Biochemist: The starting design is an antibody Fv against an HNH domain-containing protein from Candidatus Edwardsbacteria.

The target: MFFSEQTLKKAWARAEGKCESTKVVDGRKVPCSRGLHWDKHGMLHEPEGWLARHRVQLANGIIDIAANCEVVCRECHRQATLETG

The Fv: VH: EVQLQESGPSLVKPSQTLSLTCSVTGDSVTSLEWSWIRKFPGNKLEYMGYIAYNGKINYHPSLKSRISITRDTSKNQYYLQLNSVTTEDTATYYCARLTGPYWGQGTSVTVSS VL: DIVLTQSPATLSVTPGDSVSLSCRASQSISDYLHWYQQKSHESPRLLIKYAKQLASGIPSRFSGSGSGTDFTLSINSVETEDFGMYFCQQSYTTPLTFGGGTKLEIK

Co-folded model of the target and the binder:
């Protein structure tokens, strides 16, 4: 299930064009804040590519609001995938 | 497990359109990035393009004037169309999910009169 | 486009030898470099992802190193099933590109 264009635009405005995830550096949790490009949504093979991650994932639906939409760079997405297995 | 299988003609005449189908099982074609890659005689591999989970398309710049990648989510398939082929398009064509990655077995296509 | 240059073009070895294959990128690609093996009439098989991560089901005699522009695939004690083509591939930016390959052949 995909977020609506309206939700994506709201989440992007909140993110100010930057990755909203955190990463671990020297055992500490720090903001990622990698610069992204709006037009590279879903393009994980671009340095400024990003995706809209669900904070709460439903099996048969979507919570389509900006609070549930996290703007995440490809590196933070990759690290989260490795951590969950 | 994720499996990909190419299908389509093995012989295409110059100036015609090459049309290939990738049939996917074990995953949805809307989940990640689904690509076409070809291997020329002489073992040179060339990325052709992909369709992303959100429907966005990326094409290799050298092919963008004659390539089309599309999908049919109800059949869980995605497709390659390559217009105006020449003998230089003779290659083994692979479909692949870029994350994983998972590759099809490849289908040999000869462009010849 | 990011050019990946593989060397040597051919590497002739005896089973039991340890070998290293080189891949150099025309610009920094961080760790977005992957290694594939391809035997005749088979699909490419992923060996190493993200420069250093062993892919699922791949024997531990394979390893990868490097970052930025210089990358190495190492095979400790080559086995007879290891002969074939080896390609590096970058996923840093589109268009995705492959190296020209290294042929690993029996001496």
């Amino acid at each position: 299930m995909f977020f609506s264009e309206q939700t994506l635009k709201k989440a992007w405005a909140r993110a100010e064009g930057k990755c909203e995830s955190t990463k671990v550096v020297d055992g500490r949790k720090v903001p990622c804040s990698r610069g992204l490009h709006w037009d590279k949504h879903g393009m994980l093979h671009e340095p400024e590519g990003w995706l809209a991650r669900h904070r709460v994932q439903l099996a048969n639906g979507i919570i389509d609001i900006a609070a549930n939409c996290e703007v995440v760079c490809r590196e933070c997405h990759r690290q989260a995938t490795l951590e969950t297995g | 497990e994720v499996q990909l299988q190419e299908s389509g003609p093995s012989l295409v005449k110059p100036s015609q359109t090459l049309s290939l189908t990738c049939s996917v099982t074990g995953d949805s074609v809307t989940s990640l990035e689904w690509s076409w890659i070809r291997k020329f005689p002489g073992n040179k591999l060339e990325y052709m393009g992909y369709i992303a989970y959100n429907g966005k398309i990326n094409y290799h710049p050298s092919l963008k004037s004659r390539i089309s990648i599309t999908r049919d989510t109800s059949k869980n398939q995605y497709y390659l169309q390559l217009n105006s082929v020449t003998t230089e398009d003779t290659a083994t064509y692979y479909c692949a999910r870029l994350t994983g990655p998972y590759w099809g077995q490849g289908t040999s296509v000869t462009v010849s009169s | 486009d990011i050019v990946l240059t593989q060397s040597p073009a051919t590497l002739s070895v005896t089973p039991g030898d340890s070998v290293s294959l080189s891949c150099r990128a025309s610009q920094s690609i961080s760790d977005y470099l992957h290694w594939y093996q391809q035997k005749s009439h088979e699909s490419p098989r992923l060996l190493i992802k993200y420069a250093k991560q062993l892919a699922s089901g791949i024997p531990s005699r394979f390893s990868g190193s490097g970052s930025g522009t210089d990358f190495t695939l190492s095979i400790n004690s080559v086995e007879t099933e290891d002969f074939g083509m080896y390609f590096c591939q970058q996923s840093y930016t589109t268009p995705l590109t492959f190296g020209g390959g290294t042929k690993l052949e029996i001496k």

How does it sit?

Structural biologist: The structures and binding effects are computed estimates, untested by experiment. Numbering runs sequentially along each chain.

The heavy chain meets a target loop, with heavy-chain Tyr53, Asn54 and Lys56 around target His41, and heavy-chain Glu33 and Leu98 against target His45. Light-chain residues 92 to 94 follow that loop through target Pro47, while light-chain Asp31, Tyr32 and Tyr50 face the target's helical Arg74, Glu75 and Arg78.

Biochemist: Light-chain Thr93 hydrogen-bonds to target Glu46. Say we put lysine in its place. Gain, loss, or no real change in predicted binding?

Structural biologist: No real change, so the starting design remains the running best. Lysine gives up the hydrogen bond and rests against target Pro47, apparently an even trade.

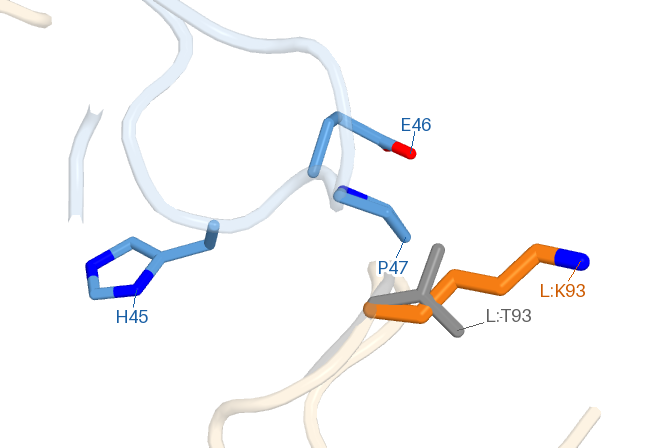
Lysine in place of light-chain Thr93, with the old side chain gray, the new one orange, and target His45, Glu46 and Pro47 blue. Throughout, dashed lines are the polar contacts of just the one model drawn; a bond that most other predictions lack is treated as absent in the text.

Biochemist: Light-chain Tyr32 lies against target Arg74 and hydrogen-bonds to it and Glu75. The backbone of light-chain Ser91 also bonds to that arginine. With serine in place of Tyr32 and glutamine in place of Ser91, would the modelled hold be firmer?

Structural biologist: No, far less firm. No reliable pose emerges. Losing the tyrosine's ring and reach is a plausible cause, but the mutations aren't separated.

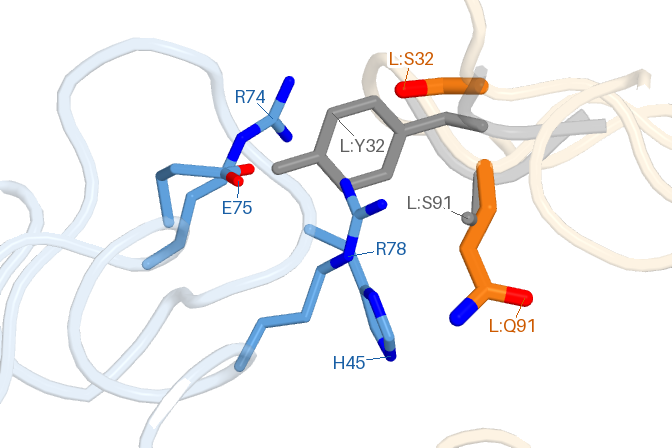
Serine and glutamine in place of light-chain Tyr32 and Ser91, with target His45, Arg74, Glu75 and Arg78.

Biochemist: Do glutamates in place of that same Tyr32 and light-chain Gln53, which has no steady contact, reduce predicted affinity?

Structural biologist: Yes, sharply, and the Fv's placement becomes uncertain. An acid might seem suited to the target's arginines, but charge apparently cannot substitute for the ring in this pair.

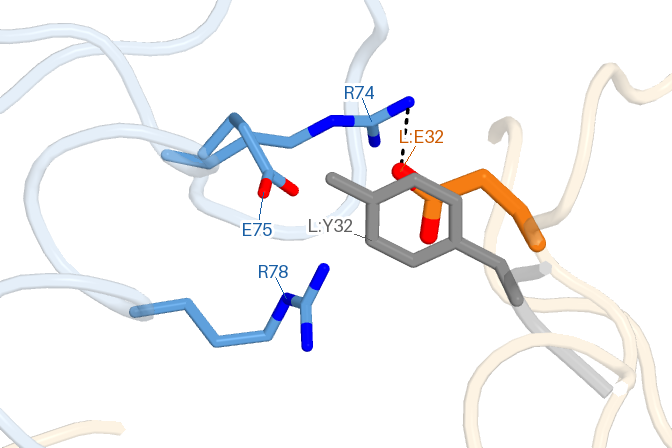
Glutamate in place of light-chain Tyr32, with target Arg74, Glu75 and Arg78.

Biochemist: Heavy-chain Leu98 leans on target His45. Does glutamine in its place improve or worsen predicted binding?

Structural biologist: Neither; it looks neutral, and leucine stays. Glutamine makes no lasting contact, suggesting that this packing contributes little.

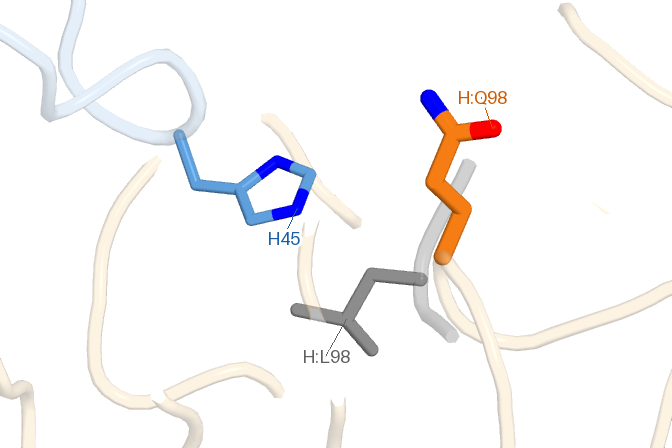
Glutamine in place of heavy-chain Leu98, with target His45.

Biochemist: Light-chain Thr94 hydrogen-bonds to target Glu46 and, backbone to backbone, to His45. What happens with arginines in place of both Thr94 and light-chain Tyr32, the partner of target Arg74 and Glu75?

Structural biologist: Predicted binding decreases greatly, with no dependable pose. Arginine at 32 could repel target Arg74, and at 94 it could crowd the loop; either might be responsible.

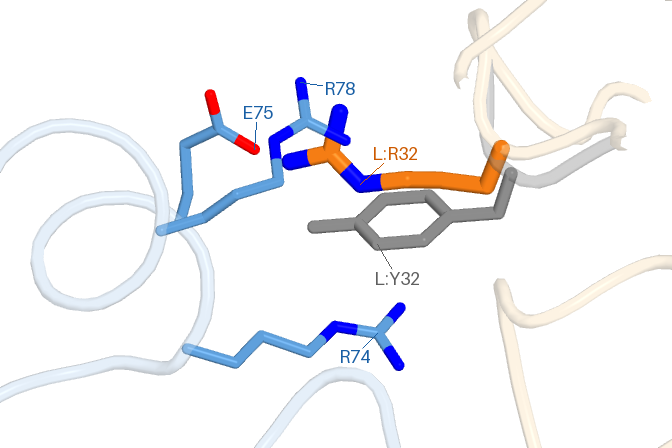
Arginine in place of light-chain Tyr32, overlaid on the earlier pose with target Arg74, Glu75 and Arg78.

Biochemist: Heavy-chain Tyr53 contacts target Phe2, Gly42 and Leu51 and hydrogen-bonds to His41, while heavy-chain Thr30 grazes target Phe2. Say we put aspartate in place of Tyr53 and asparagine in place of Thr30. Gain, loss, or no real change?

Structural biologist: A large predicted loss. The pose is unresolved, but I suspect that partly hydrophobic patch accommodates a charge poorly.

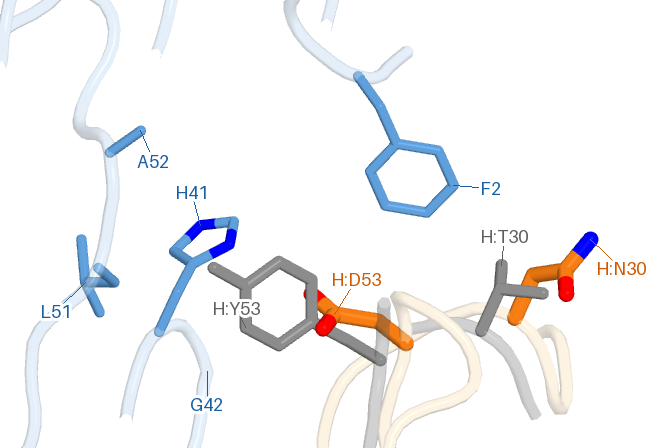
Aspartate and asparagine in place of heavy-chain Tyr53 and Thr30, overlaid on the earlier pose with target Phe2, His41, Gly42 and Leu51.

Biochemist: With leucine in place of that Tyr53, and lysine in place of light-chain Ser91, whose backbone bonds to target Arg74, would the Fv hold more firmly?

Structural biologist: Yes, more firmly in the prediction, making this the running best. Leucine keeps only the contact with target Gly42. Lysine retains the backbone bond and reaches target His45, and light-chain Thr93 settles against target Pro47. Heavy-chain Asn54 loses a bond to target His41, and light-chain Leu96 leaves target His45. Leucine may preserve enough hydrophobic character while lysine adds reach, but neither earns the credit alone.

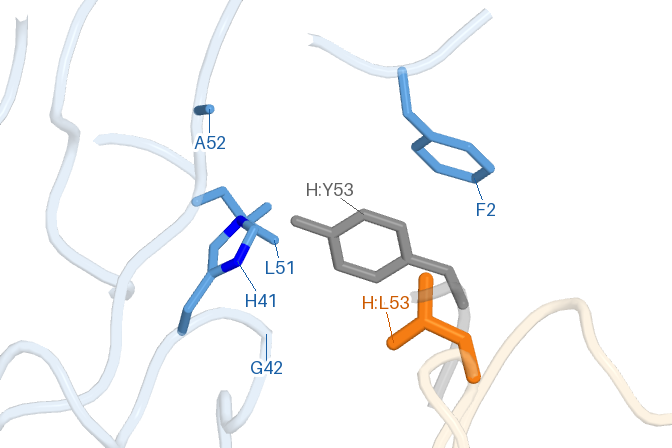
Leucine in place of heavy-chain Tyr53, with target Phe2, His41, Gly42 and Leu51.

Biochemist: Light-chain Lys52 has no consistent target contact. Does serine in its place reduce predicted affinity?

Structural biologist: No, it leaves it as is. Serine doesn't engage the target either, which probably explains it. The running best is unchanged.

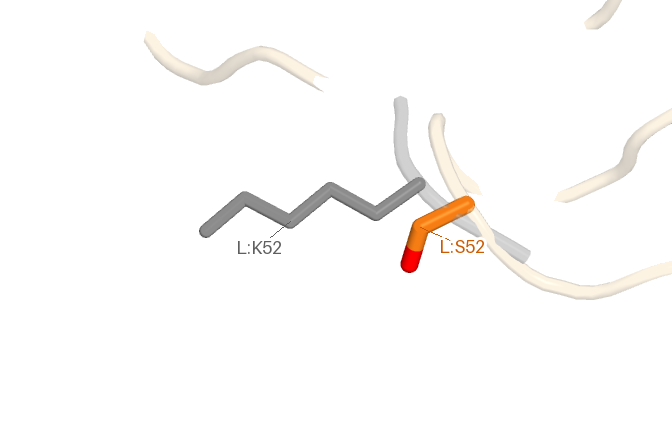
Serine in place of light-chain Lys52, with no target residue close enough to show.

Biochemist: Heavy-chain Glu33 rests on target His45, while heavy-chain Pro101 has no stable contact. Does lysine in place of Glu33, with glycine in place of Pro101, improve or worsen binding?

Structural biologist: It worsens predicted binding severely, leaving no trustworthy pose. Reversing the charge beside the histidine could be responsible, as could loosening the heavy-chain loop with glycine.

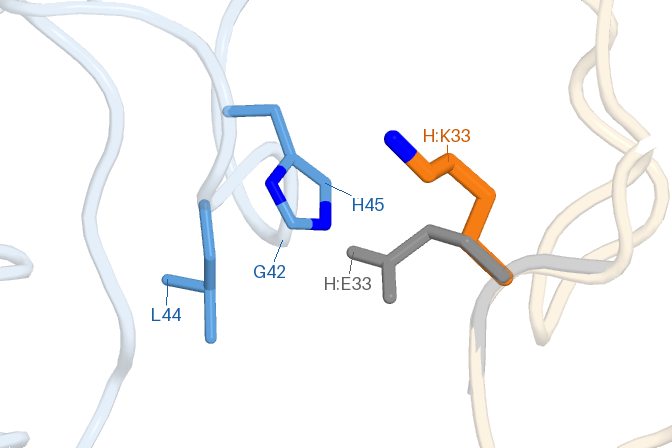
Lysine in place of heavy-chain Glu33, overlaid on the earlier pose with target Gly42, Leu44 and His45.

Biochemist: Light-chain Tyr50 lies against target Arg78, and light-chain Tyr32 still holds target Arg74 and Glu75. What happens with tryptophan in place of Tyr50 and proline in place of Tyr32?

Structural biologist: Predicted binding decreases steeply, and no convincing arrangement appears. Proline cannot supply tyrosine's hydrogen bonds and may distort its loop, though tryptophan's bulk could also matter.

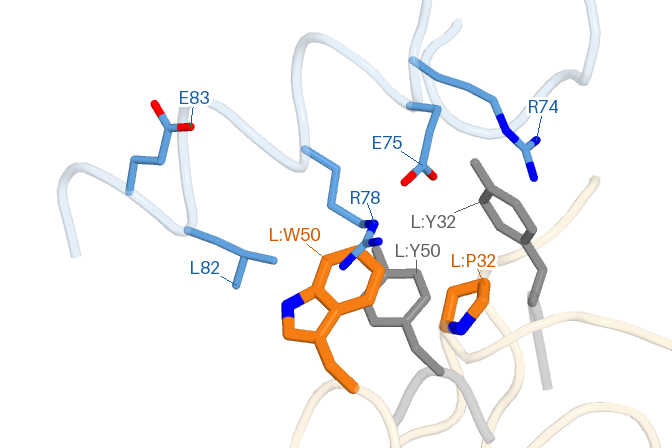
Proline and tryptophan in place of light-chain Tyr32 and Tyr50, with target Arg74, Glu75, Arg78, Leu82 and Glu83.

Biochemist: Say we put glycine in place of heavy-chain Leu32, which makes no regular target contact. Gain, loss, or no real change?

Structural biologist: A predicted gain, and it joins the running best. Glycine has no steady contact either, but heavy-chain Glu33 now hydrogen-bonds to target His45, and heavy-chain Tyr50 meets that histidine as heavy-chain Leu98 leaves it. Heavy-chain Leu53 also reaches target Leu44. Glycine probably lets its neighbours settle differently against the loop.

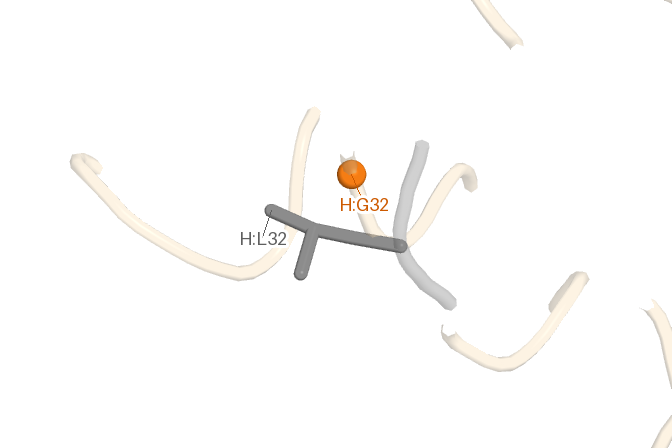
Glycine in place of heavy-chain Leu32, with no target residue close enough to show.

Biochemist: On this background, would serine in place of the noncontacting light-chain Lys52 give a firmer hold?

Structural biologist: No, the modelled hold is about as firm as before, so it isn't kept. Serine still has no target partner, and light-chain Lys91 slips off target His45 at little apparent cost.

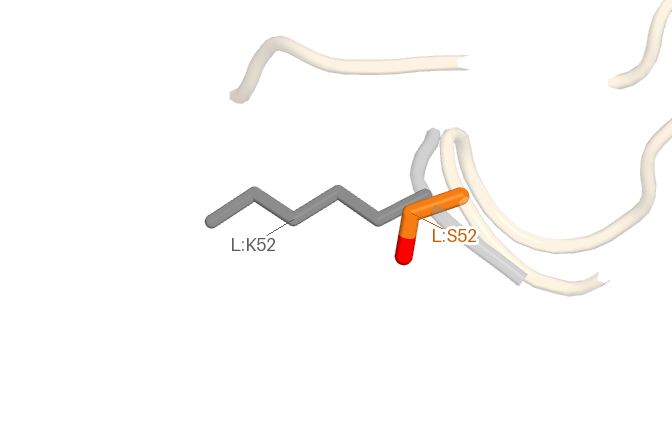
Serine in place of light-chain Lys52, with no target residue within drawing range.

Biochemist: Does valine in place of light-chain Ile29, also without a steady contact, reduce predicted affinity?

Structural biologist: No, it leaves it as is, and isoleucine stays. Valine gains no contact, and such a small trim probably preserves the loop's shape.

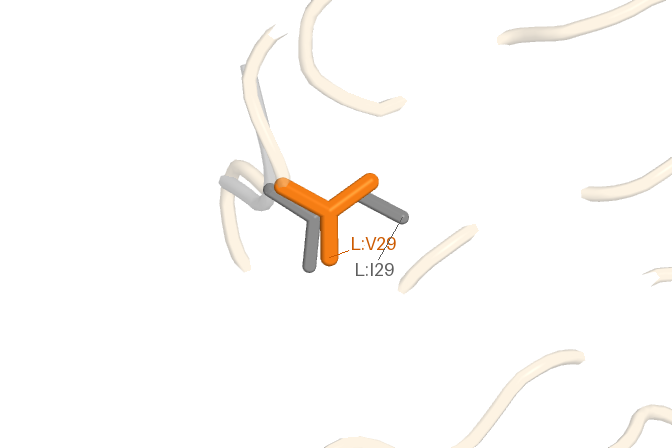
Valine in place of light-chain Ile29, with no target residue close enough to show.

Biochemist: Heavy-chain Asn58 just brushes target Met43. Does aspartate in its place, together with serine in place of light-chain Lys52, improve or worsen binding?

Structural biologist: It improves predicted binding, and both enter the running best. Heavy-chain Tyr50 gains packing against target Met43, and heavy-chain Lys56 recovers a bond to the target's His41 backbone. Heavy-chain Leu53 leaves target Leu44, and light-chain Lys91 leaves target His45. The serine, still out of contact, is neutral alone, which points to the aspartate or the combination. Yet the aspartate sits near target Glu46, a like charge, so its own contacts don't explain the gain.

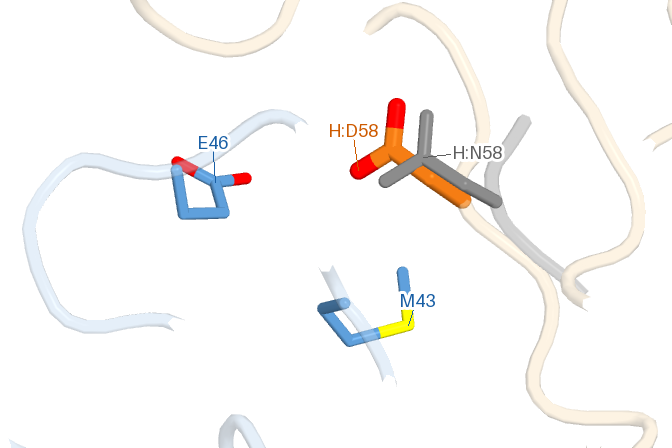
Aspartate in place of heavy-chain Asn58, with target Met43 and Glu46.

Biochemist: What happens with tyrosine in place of light-chain Thr93, which hydrogen-bonds to target Glu46?

Structural biologist: Predicted binding decreases, so threonine stays. Tyrosine lies against target Glu46 and Pro47 without the bond, and heavy-chain Tyr50 loses target Met43. Lysine drops the same bond harmlessly in the first round, so the bulky ring is the likelier problem.

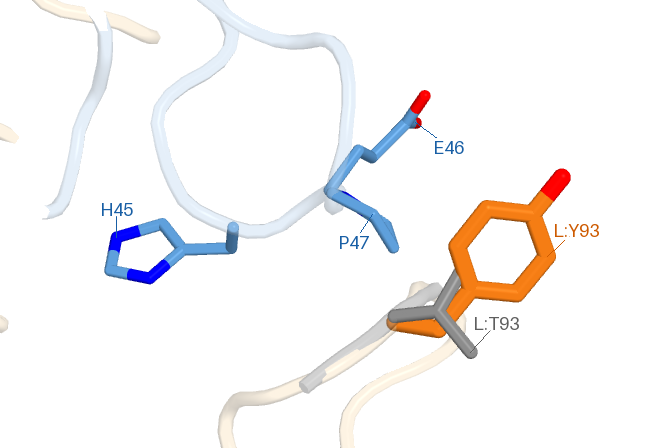
Tyrosine in place of light-chain Thr93, with target His45, Glu46 and Pro47.

Biochemist: Light-chain Tyr92 covers target Pro47 and bonds through its backbone to target Arg74. Say we put aspartate there, plus leucine in place of light-chain Tyr50, which rests on target Arg78. Gain, loss, or no real change?

Structural biologist: A predicted loss, so neither is kept. Leucine still meets target Arg78, aspartate keeps the backbone bond and adds a salt bridge to target Arg74, and light-chain Lys91 regains target His45. But position 92 no longer covers the proline, and light-chain Thr93 loses its bond to target Glu46. The salt bridge seemingly cannot repay the loss of one or both rings.

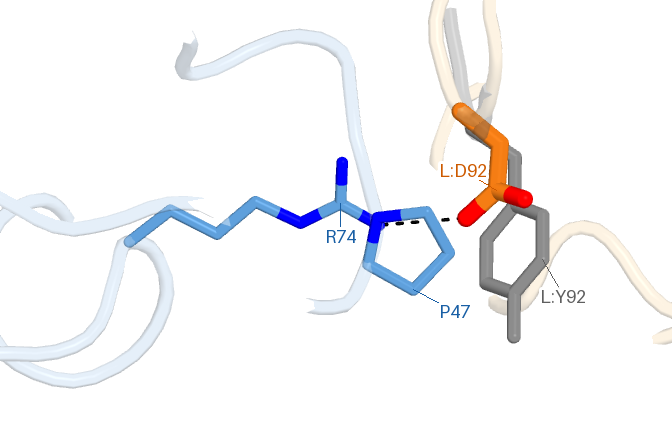
Aspartate in place of light-chain Tyr92, with target Pro47 and Arg74.

Biochemist: Take threonine in place of heavy-chain Asp58, near target Glu46, and glutamine in place of light-chain Tyr32, bonded to target Arg74 and Glu75. Would the Fv hold more firmly?

Structural biologist: No, far less firmly by prediction. Threonine has no steady contact, glutamine only skims target Arg74, Glu75 and Arg78, and heavy-chain Tyr50 loses target Met43. Every round replacing light-chain Tyr32 fares much worse, which implicates it, although it never changes alone.

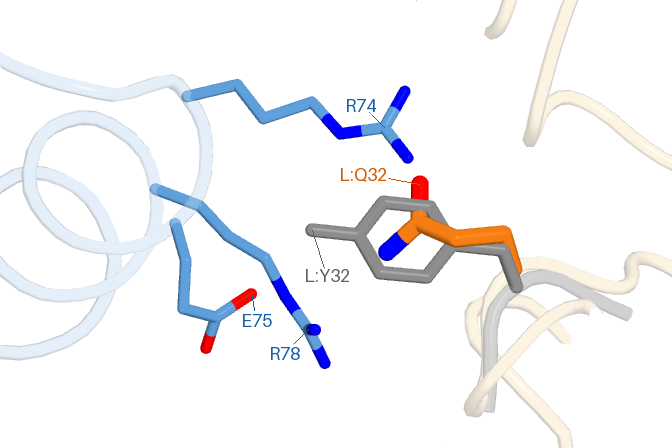
Glutamine in place of light-chain Tyr32, with target Arg74, Glu75 and Arg78.

Biochemist: Which design is best overall?

Structural biologist: The one with glycine, leucine and aspartate in place of heavy-chain Leu32, Tyr53 and Asn58, and serine and lysine in place of light-chain Lys52 and Ser91. It is predicted to bind far better than the start, with a confidently modelled interface.

Its sequence: VH: EVQLQESGPSLVKPSQTLSLTCSVTGDSVTSGEWSWIRKFPGNKLEYMGYIALNGKIDYHPSLKSRISITRDTSKNQYYLQLNSVTTEDTATYYCARLTGPYWGQGTSVTVSS VL: DIVLTQSPATLSVTPGDSVSLSCRASQSISDYLHWYQQKSHESPRLLIKYASQLASGIPSRFSGSGSGTDFTLSINSVETEDFGMYFCQQKYTTPLTFGGGTKLEIK

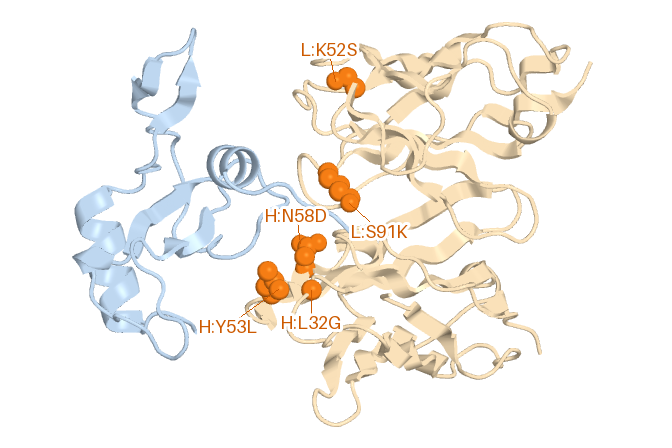
The final complex, with the target pale blue, the binder pale orange, and side chains that differ from the start as orange spheres.

Biochemist: So what does this target want from a binder?

Structural biologist: At the helix, the predictions favor light-chain Tyr32, offering a ring and a hydroxyl to target Arg74 and Glu75. Target Arg78 takes a salt bridge from light-chain Asp31 and packing from light-chain Tyr50, while light-chain Lys49 bonds to the target's Glu83 backbone.

Along the loop, they favor light-chain Tyr92 over target Pro47, with compact, polar light-chain Thr93 and Thr94 at target Glu46. Heavy-chain Glu33 bonds to target His45, heavy-chain Tyr50 covers target Met43 and His45, and heavy-chain Asn54 and Lys56 bond to the loop's backbone. Glycine suits heavy-chain 32, and in the combinations seen, so do leucine at heavy-chain 53, aspartate at heavy-chain 58 and lysine at light-chain 91.

They disfavor a bulky ring at light-chain 93 and, judging from paired mutations, a positive charge at heavy-chain 33, an acid at heavy-chain 53, giving up light-chain Tyr50 and Tyr92 together, and above all replacing light-chain Tyr32.